Biochemist: The target is a Type I restriction enzyme R protein N-terminal domain-containing protein from Bacteroidota: MTTDFPPLNLPDATLQTRTGPSGKPEVLCLARKKWVALEPEEWVRQHVLAFLSESLGYPLGCMAVEHRLTLNGMPRRADVVCFTADQTPRLLVECKAPNVALSQDAVNQAARYNLVLKVPALLVTNGMQHAAYEVDPGGVSRPLQALPPCP

The starting nanobody, numbered sequentially along its chain, is: QVQLVESGGGLVQAGGSLRLSCAASGFTSSIGAMAWFRRAPGKEREFVAAILVDFGTTYYADSVKGRFTISRDHAKNTVSLQMNSLRPEDTAVYYCAAALKPSGKYYRASEYAYWGQGTRVTVSA

In silico complex, binder last:
């Protein structure tokens, strides 16, 4: 078991880990349903996916990890986009490794992807600190006091 | 130095309302979760409500859903419990609790390392 990452400021998650074919640790992604490299950012992402599903009711089957989009003619990937069961996009999440400080650059990156995605809520997190924002239809973001549950 | 101080308890008639407050002080680390528990005479302590501080997510015991609301002022490390439509069975000592790390087992008293002294709520028939 390779769970020697620091404790996160997120509820514990039940995750499956293994030693992969190259001898490096892997985790079974809750959303992608496949084994991926277990790195510090991925550890955060999996805990966030579990929290969003178990505590806020976002269906795992409606989460797009590394969601592809085009911004200013350039291909990009948003970290996590959560949809409701009716396929309405509701939440964009950007995950960072626990030792990466949350910066205005991380928030700006999420906001740039939202020019295309137009979700009403953003979450930027390194698993230790979390910043949530609502975004109105005009693109103006304001800090949220509570992350919205899935309707 | 770490303290949780409850206030707002008292005597109220059934159907009435009370607002409890809990002020947290002396914490050097951020608080991940805060909760209210209660102990009725002759009974074990039971979960009432919890909030995951950074996410604002709230949880309630079935017996209080729709009547009680937990809320938090992030800037002041104060949690409140608005109690409406009070019933005689809500009579208890109410305790504020805090944990540095949030837990999926938010309803278990053992998940909270810090506790207040309690504030008494009496609901008369």
């Amino acid at each position: 078991m390779t769970t020697d990452f620091p404790p996160l400021n997120l509820p514990d998650a039940t995750l499956q880990t293994r030693t992969g074919p190259s001898g490096k640790p892997e985790v079974l992604c809750l959303a992608r349903k496949k084994w991926v490299a277990l790195e510090p950012e991925e550890w955060v992402r999996q805990h966030v996916l579990a929290f969003l599903s178990e505590s806020l009711g976002y269906p795992l089957g409606c989460m797009a990890v590394e969601h592809r989009l085009t911004l200013n003619g350039m291909p990009r990937r948003a970290d996590v986009v959560c949809f409701t069961a009716d396929q309405t996009p509701r939440l964009l999440v950007e995950c960072k490794a626990p030792n990466v400080a949350l910066s205005q650059d991380a928030v700006n990156q999420a906001a740039r992807y939202n020019l295309v995605l137009k979700v009403p809520a953003l979450l930027v997190t390194n698993g230790m600190q979390h910043a949530a924002y609502e975004v109105d239809p005009g693109g103006v973001s304001r800090p949220l006091q509570a992350l919205p549950p899935c309707p | 130095q770490v303290q949780l101080v409850e206030s707002g308890g008292g005597l109220v008639q059934a159907g009435g309302s009370l607002r409890l407050s809990c002020a947290a002080s002396g914490f050097t680390s951020s608080i991940g979760a805060m909760a209210w528990f209660r102990r009725a005479p002759g009974k074990e302590r039971e979960f009432v409500a919890a909030i995951l501080v950074d996410f604002g997510t709230t949880y309630y015991a079935d017996s209080v859903k729709g009547r009680f609301t937990i809320s938090r002022d992030h800037a002041k490390n104060t949690v409140s419990l608005q109690m409406n439509s009070l019933r005689p069975e809500d009579t208890a000592v109410y305790y504020c609790a805090a944990a540095l790390k949030p837990s999926g087992k938010y309803y278990r008293a053992s998940e909270y390392a810090y506790w207040g002294q309690g504030t008494r709520v009496t609901v008369s028939a």

Structural biologist: All structures and binding effects here are computed predictions, not experimental findings.

Biochemist: Binder T57, in CDR2, rests against target L56. Does the substitution T57L enhance affinity, reduce it, or leave it unchanged?

Structural biologist: It sharply reduces predicted affinity. No reliable binding pose emerges, but leucine may fit this spot less well than compact threonine.

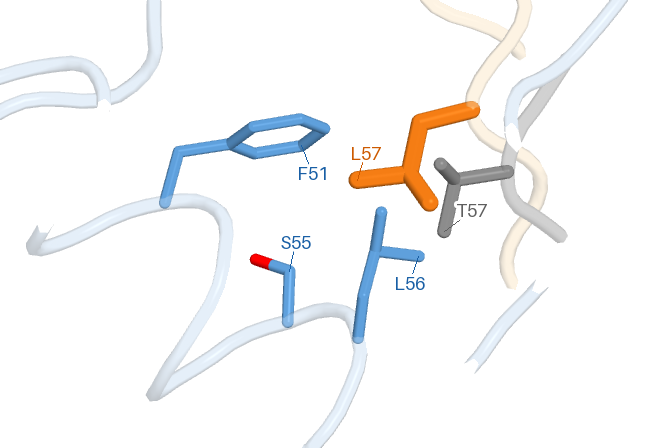
T57L near target F51, S55 and L56, with the old side chain gray, the new one orange and target residues blue. Each close-up shows one of several predicted models, with close polar atoms joined by dashes; the discussion ignores those that don't recur across predictions.

Biochemist: Binder P102, in CDR3, lies against target loop residues N9, L10 and P11. Is P102Y harmful or helpful?

Structural biologist: Very harmful, the predictions suggest. The new contacts are uncertain; proline's small, rigid ring may suit that loop better.

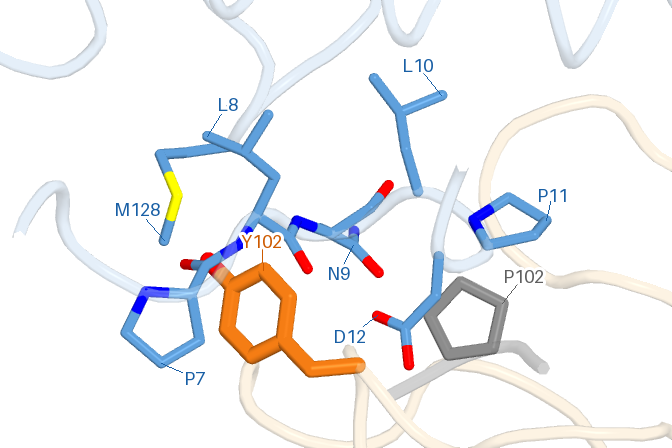
P102Y overlaid on the earlier pose, near target N9, L10 and P11.

Biochemist: In CDR3, K101 hydrogen-bonds to target L10's backbone and forms a salt bridge with target D12. Does K101F bind more tightly or loosely than the baseline?

Structural biologist: Far more loosely, as modelled, with no dependable pose. Phenylalanine can make neither polar interaction, which may explain the loss.

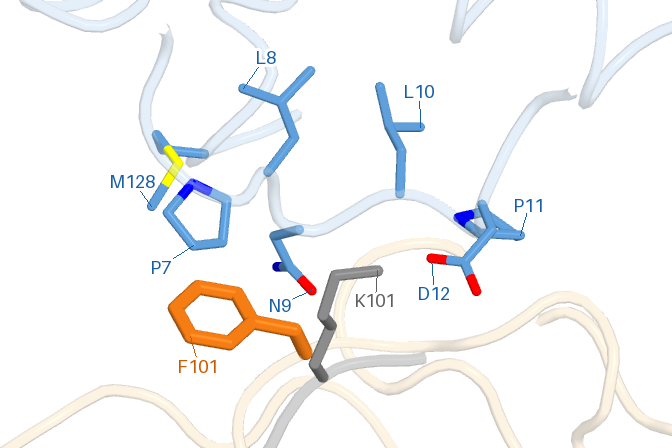
K101F beside target P7, L10 and D12.

Biochemist: In CDR2, T57 touches target L56, and Y59 hydrogen-bonds to target S55. Is the T57S/Y59L candidate a stronger binder?

Structural biologist: No, it is predicted to be much weaker, and its placement is unclear. Leucine lacks tyrosine's hydroxyl, but either substitution could be responsible.

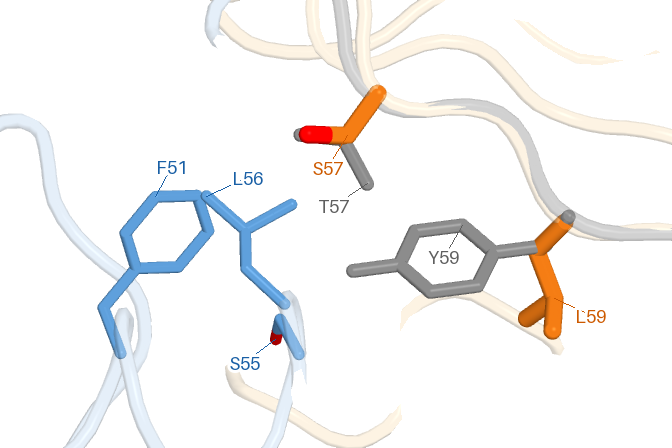
T57S/Y59L overlaid on the earlier pose, near target F51, S55 and L56.

Biochemist: In CDR2, D54 hydrogen-bonds to target N9 and touches target H130. Binder F55 contacts target L10, F51, H130 and L147, sharing a backbone hydrogen bond with the last. How would you classify D54S/F55L?

Structural biologist: Affinity-enhancing in the prediction, so it becomes the baseline. Binder S54 only grazes N9 and H130, while L55 keeps L10, F51 and H130 but loses L147. Binder T57 also leaves target L56. These contacts don't explain the gain, and neither substitution can be credited alone.

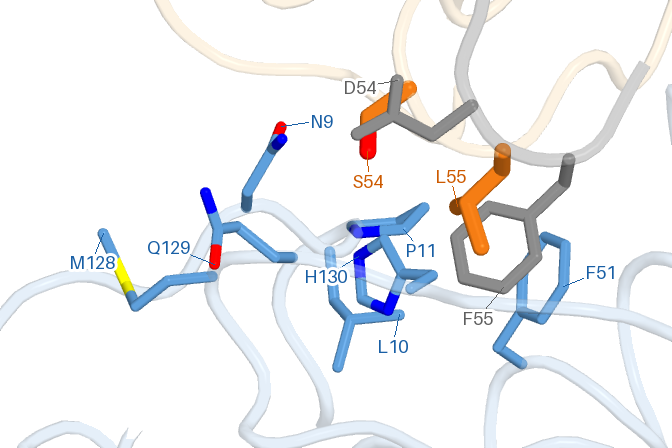
D54S/F55L beside target N9, L10, F51 and H130.

Biochemist: G104, in CDR3, just brushes target P11. Does G104S help or hurt?

Structural biologist: It helps predicted binding and is carried forward. Serine hydrogen-bonds to target D12 through both backbone and side chain, plausibly anchoring CDR3. Binder L52, T57 and Y59 gain packing against target P11, F51 and S55, respectively, while binder L55 loses target L10.

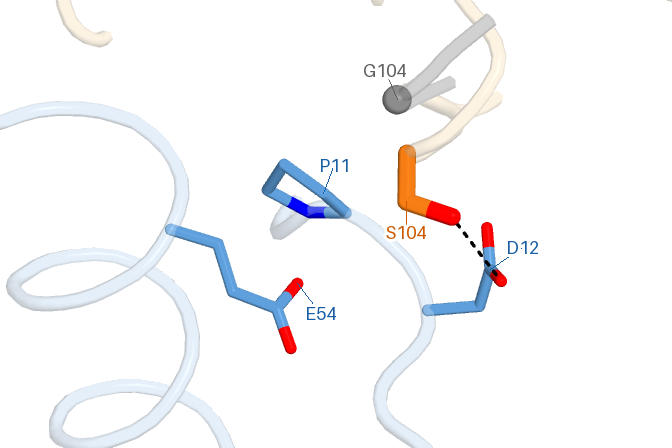
G104S beside target P11, D12 and E54.

Biochemist: Binder P102 sits against target N9, L10 and P11. Is P102F tighter or looser than the baseline?

Structural biologist: Much looser, by prediction. Phenylalanine retains packing only on P11, adding a backbone hydrogen bond to N9. CDR2 gains contacts with target H130 and L147, but loses its hydrogen bond to N9 and its packing on target P11 and S55. The larger ring may unsettle the whole fit.

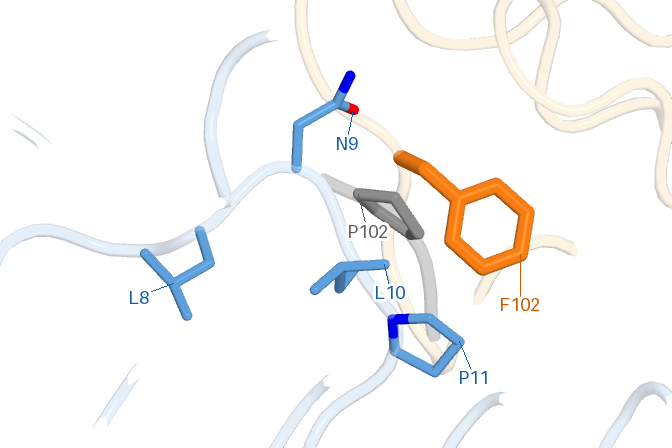
P102F beside target N9, L10 and P11.

Biochemist: Binder T57 now leans on target F51. Does T57S strengthen binding?

Structural biologist: No, computed binding is far weaker, with no trustworthy pose. Serine keeps the hydroxyl but lacks threonine's methyl group, which probably suits that aromatic surface.

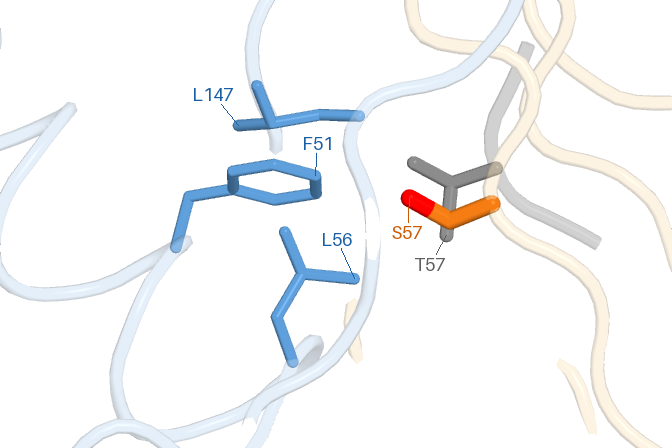
T57S beside target F51, L56 and L147.

Biochemist: On this baseline, where binder P102 still meets target N9, L10 and P11, is P102Y enhancing, reducing or neutral?

Structural biologist: Strongly affinity-reducing, as modelled. Its contacts are unresolved, but the substitutions adopted so far apparently make tyrosine no more acceptable.

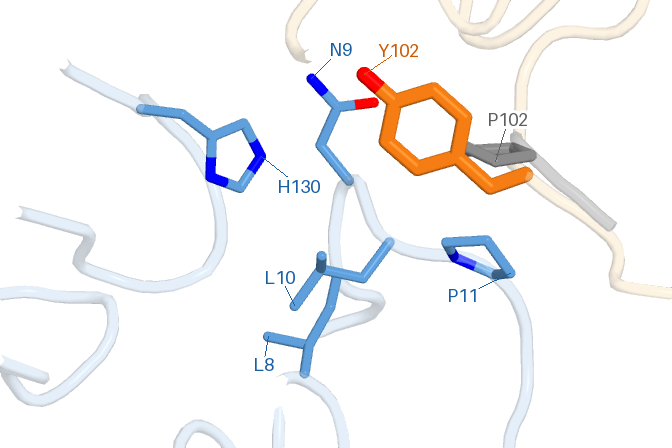
P102Y overlaid on the earlier pose, near target N9, L10, P11 and H130.

Biochemist: P102Y/S104G changes that same proline and the serine bonded to target D12. Harmful or helpful?

Structural biologist: Very harmful to predicted binding, with no settled pose. Any flexibility from glycine seems insufficient to accommodate tyrosine, and serine's hydroxyl is gone too.

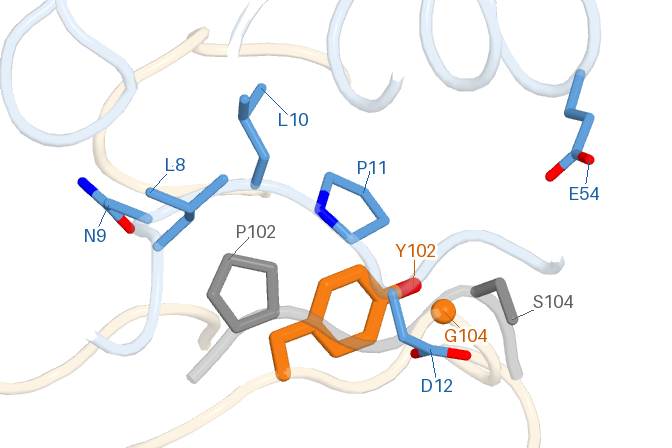
P102Y/S104G overlaid on the earlier pose, near target N9, P11 and D12.

Biochemist: With binder T57 against target F51, does T57L tighten or loosen binding?

Structural biologist: It is expected to loosen it greatly, and the geometry is uncertain. Since both larger leucine and smaller serine fare badly, threonine's size and branched shape probably matter.

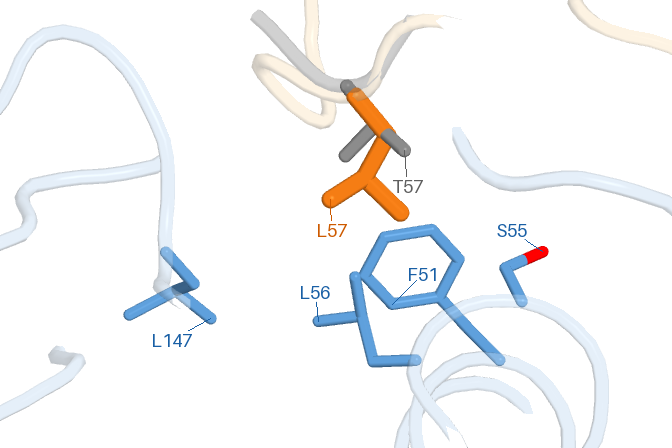
T57L overlaid on the earlier pose, near target F51, S55 and L56.

Biochemist: Binder L55 contacts target F51 and H130, while S103 in CDR3 skims target P11 and D12. Is the L55N/S103T candidate stronger?

Structural biologist: No, far weaker in the prediction, and it cannot be placed reliably. Polar asparagine may suit F51 poorly, though S103T could also contribute.

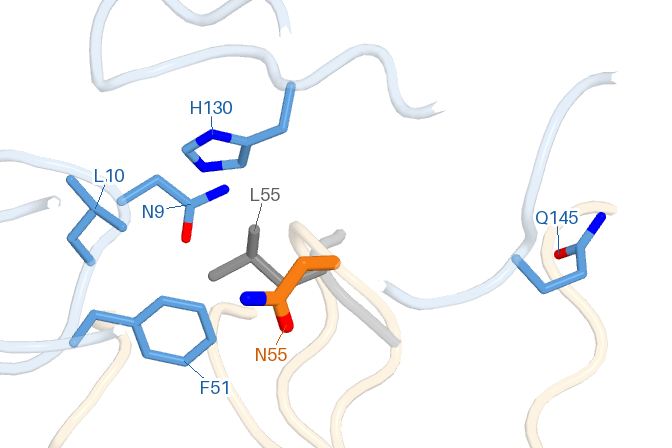
L55N overlaid on the earlier pose, near target F51 and H130.

Biochemist: Binder K101 now rests on target P7. How would you classify K101I?

Structural biologist: As a large reduction in predicted affinity, without a clear pose. Like phenylalanine, isoleucine is hydrophobic and uncharged, so this position may need charge or flexibility.

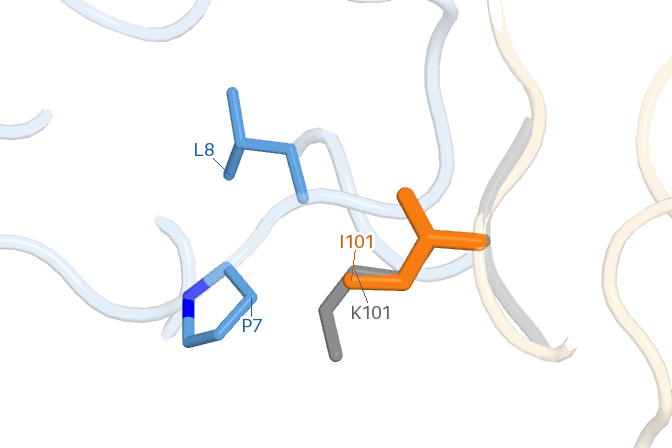
K101I overlaid on the earlier pose, near target P7 and L8.

Biochemist: K101R replaces the same lysine against target P7. Does it hurt or help?

Structural biologist: It helps, according to the predictions, and joins the baseline. Arginine makes only glancing contact with target P7, L8 and M128, which doesn't explain the improvement. It does preserve a long, positively charged side chain.

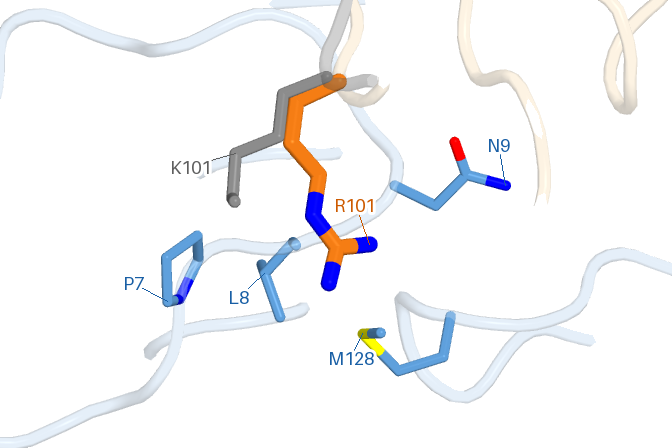
K101R beside target P7, L8 and M128.

Biochemist: Binder P102 contacts target N9, L10 and P11, and binder S104 bonds to target D12. Is P102V/S104T tighter or looser?

Structural biologist: Far looser, as computed, with no dependable geometry. Valine lacks proline's backbone constraint, and threonine might crowd D12, but their effects can't be separated.

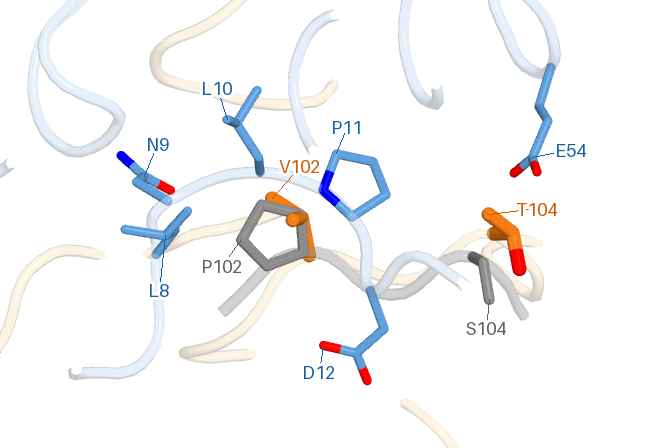
P102V/S104T beside target N9, L10, P11 and D12.

Biochemist: With binder R101 in place and P102 against the same target loop, does P102Y give a stronger binder?

Structural biologist: No, a much weaker one is predicted, again with uncertain contacts. Proline's shape seems to matter whether lysine or arginine precedes it.

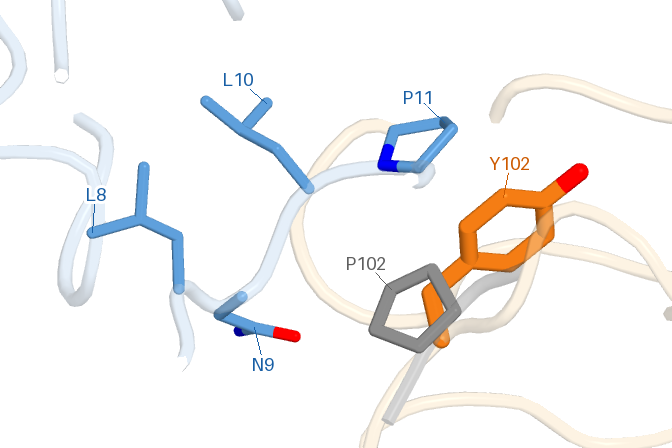
P102Y beside target L8, N9, L10 and P11.

Biochemist: Which candidate ranks best overall?

Structural biologist: D54S/F55L/K101R/G104S, which has a confidently modelled interface and is predicted to bind far better than the start: QVQLVESGGGLVQAGGSLRLSCAASGFTSSIGAMAWFRRAPGKEREFVAAILVSLGTTYYADSVKGRFTISRDHAKNTVSLQMNSLRPEDTAVYYCAAALRPSSKYYRASEYAYWGQGTRVTVSA

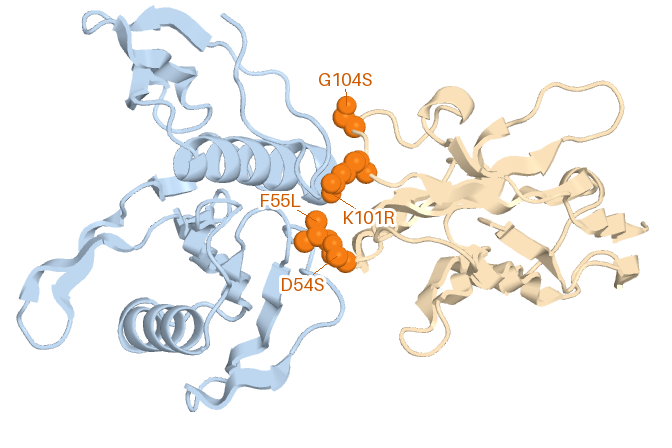
The final complex, with the target pale blue, the binder pale orange and side chains differing from the start as orange spheres.

Biochemist: What does this target want from a binder?

Structural biologist: In CDR2, the predictions favor L52, L55 and T57 presenting nonpolar surfaces to F51 on the target's helix, with L52 also reaching target P11 and L55 target H130. Around them, hydrogen bonds link binder S54, Y59 and framework H74 to target N9, S55 and Q145, respectively. The roles of L52 and H74 rest on modelled contacts alone.

In CDR3, they favor a positive side chain at 101, preferably arginine, proline at 102 against the target's N9 to P11 loop, and serine at 104 to bond with target D12.

They disfavor aromatics at 102, hydrophobic replacements at 101, and either leucine or serine at 57. Asparagine at 55, leucine at 59, valine at 102 and threonine at 103 or 104 are also suspect, though each appears only in a paired substitution.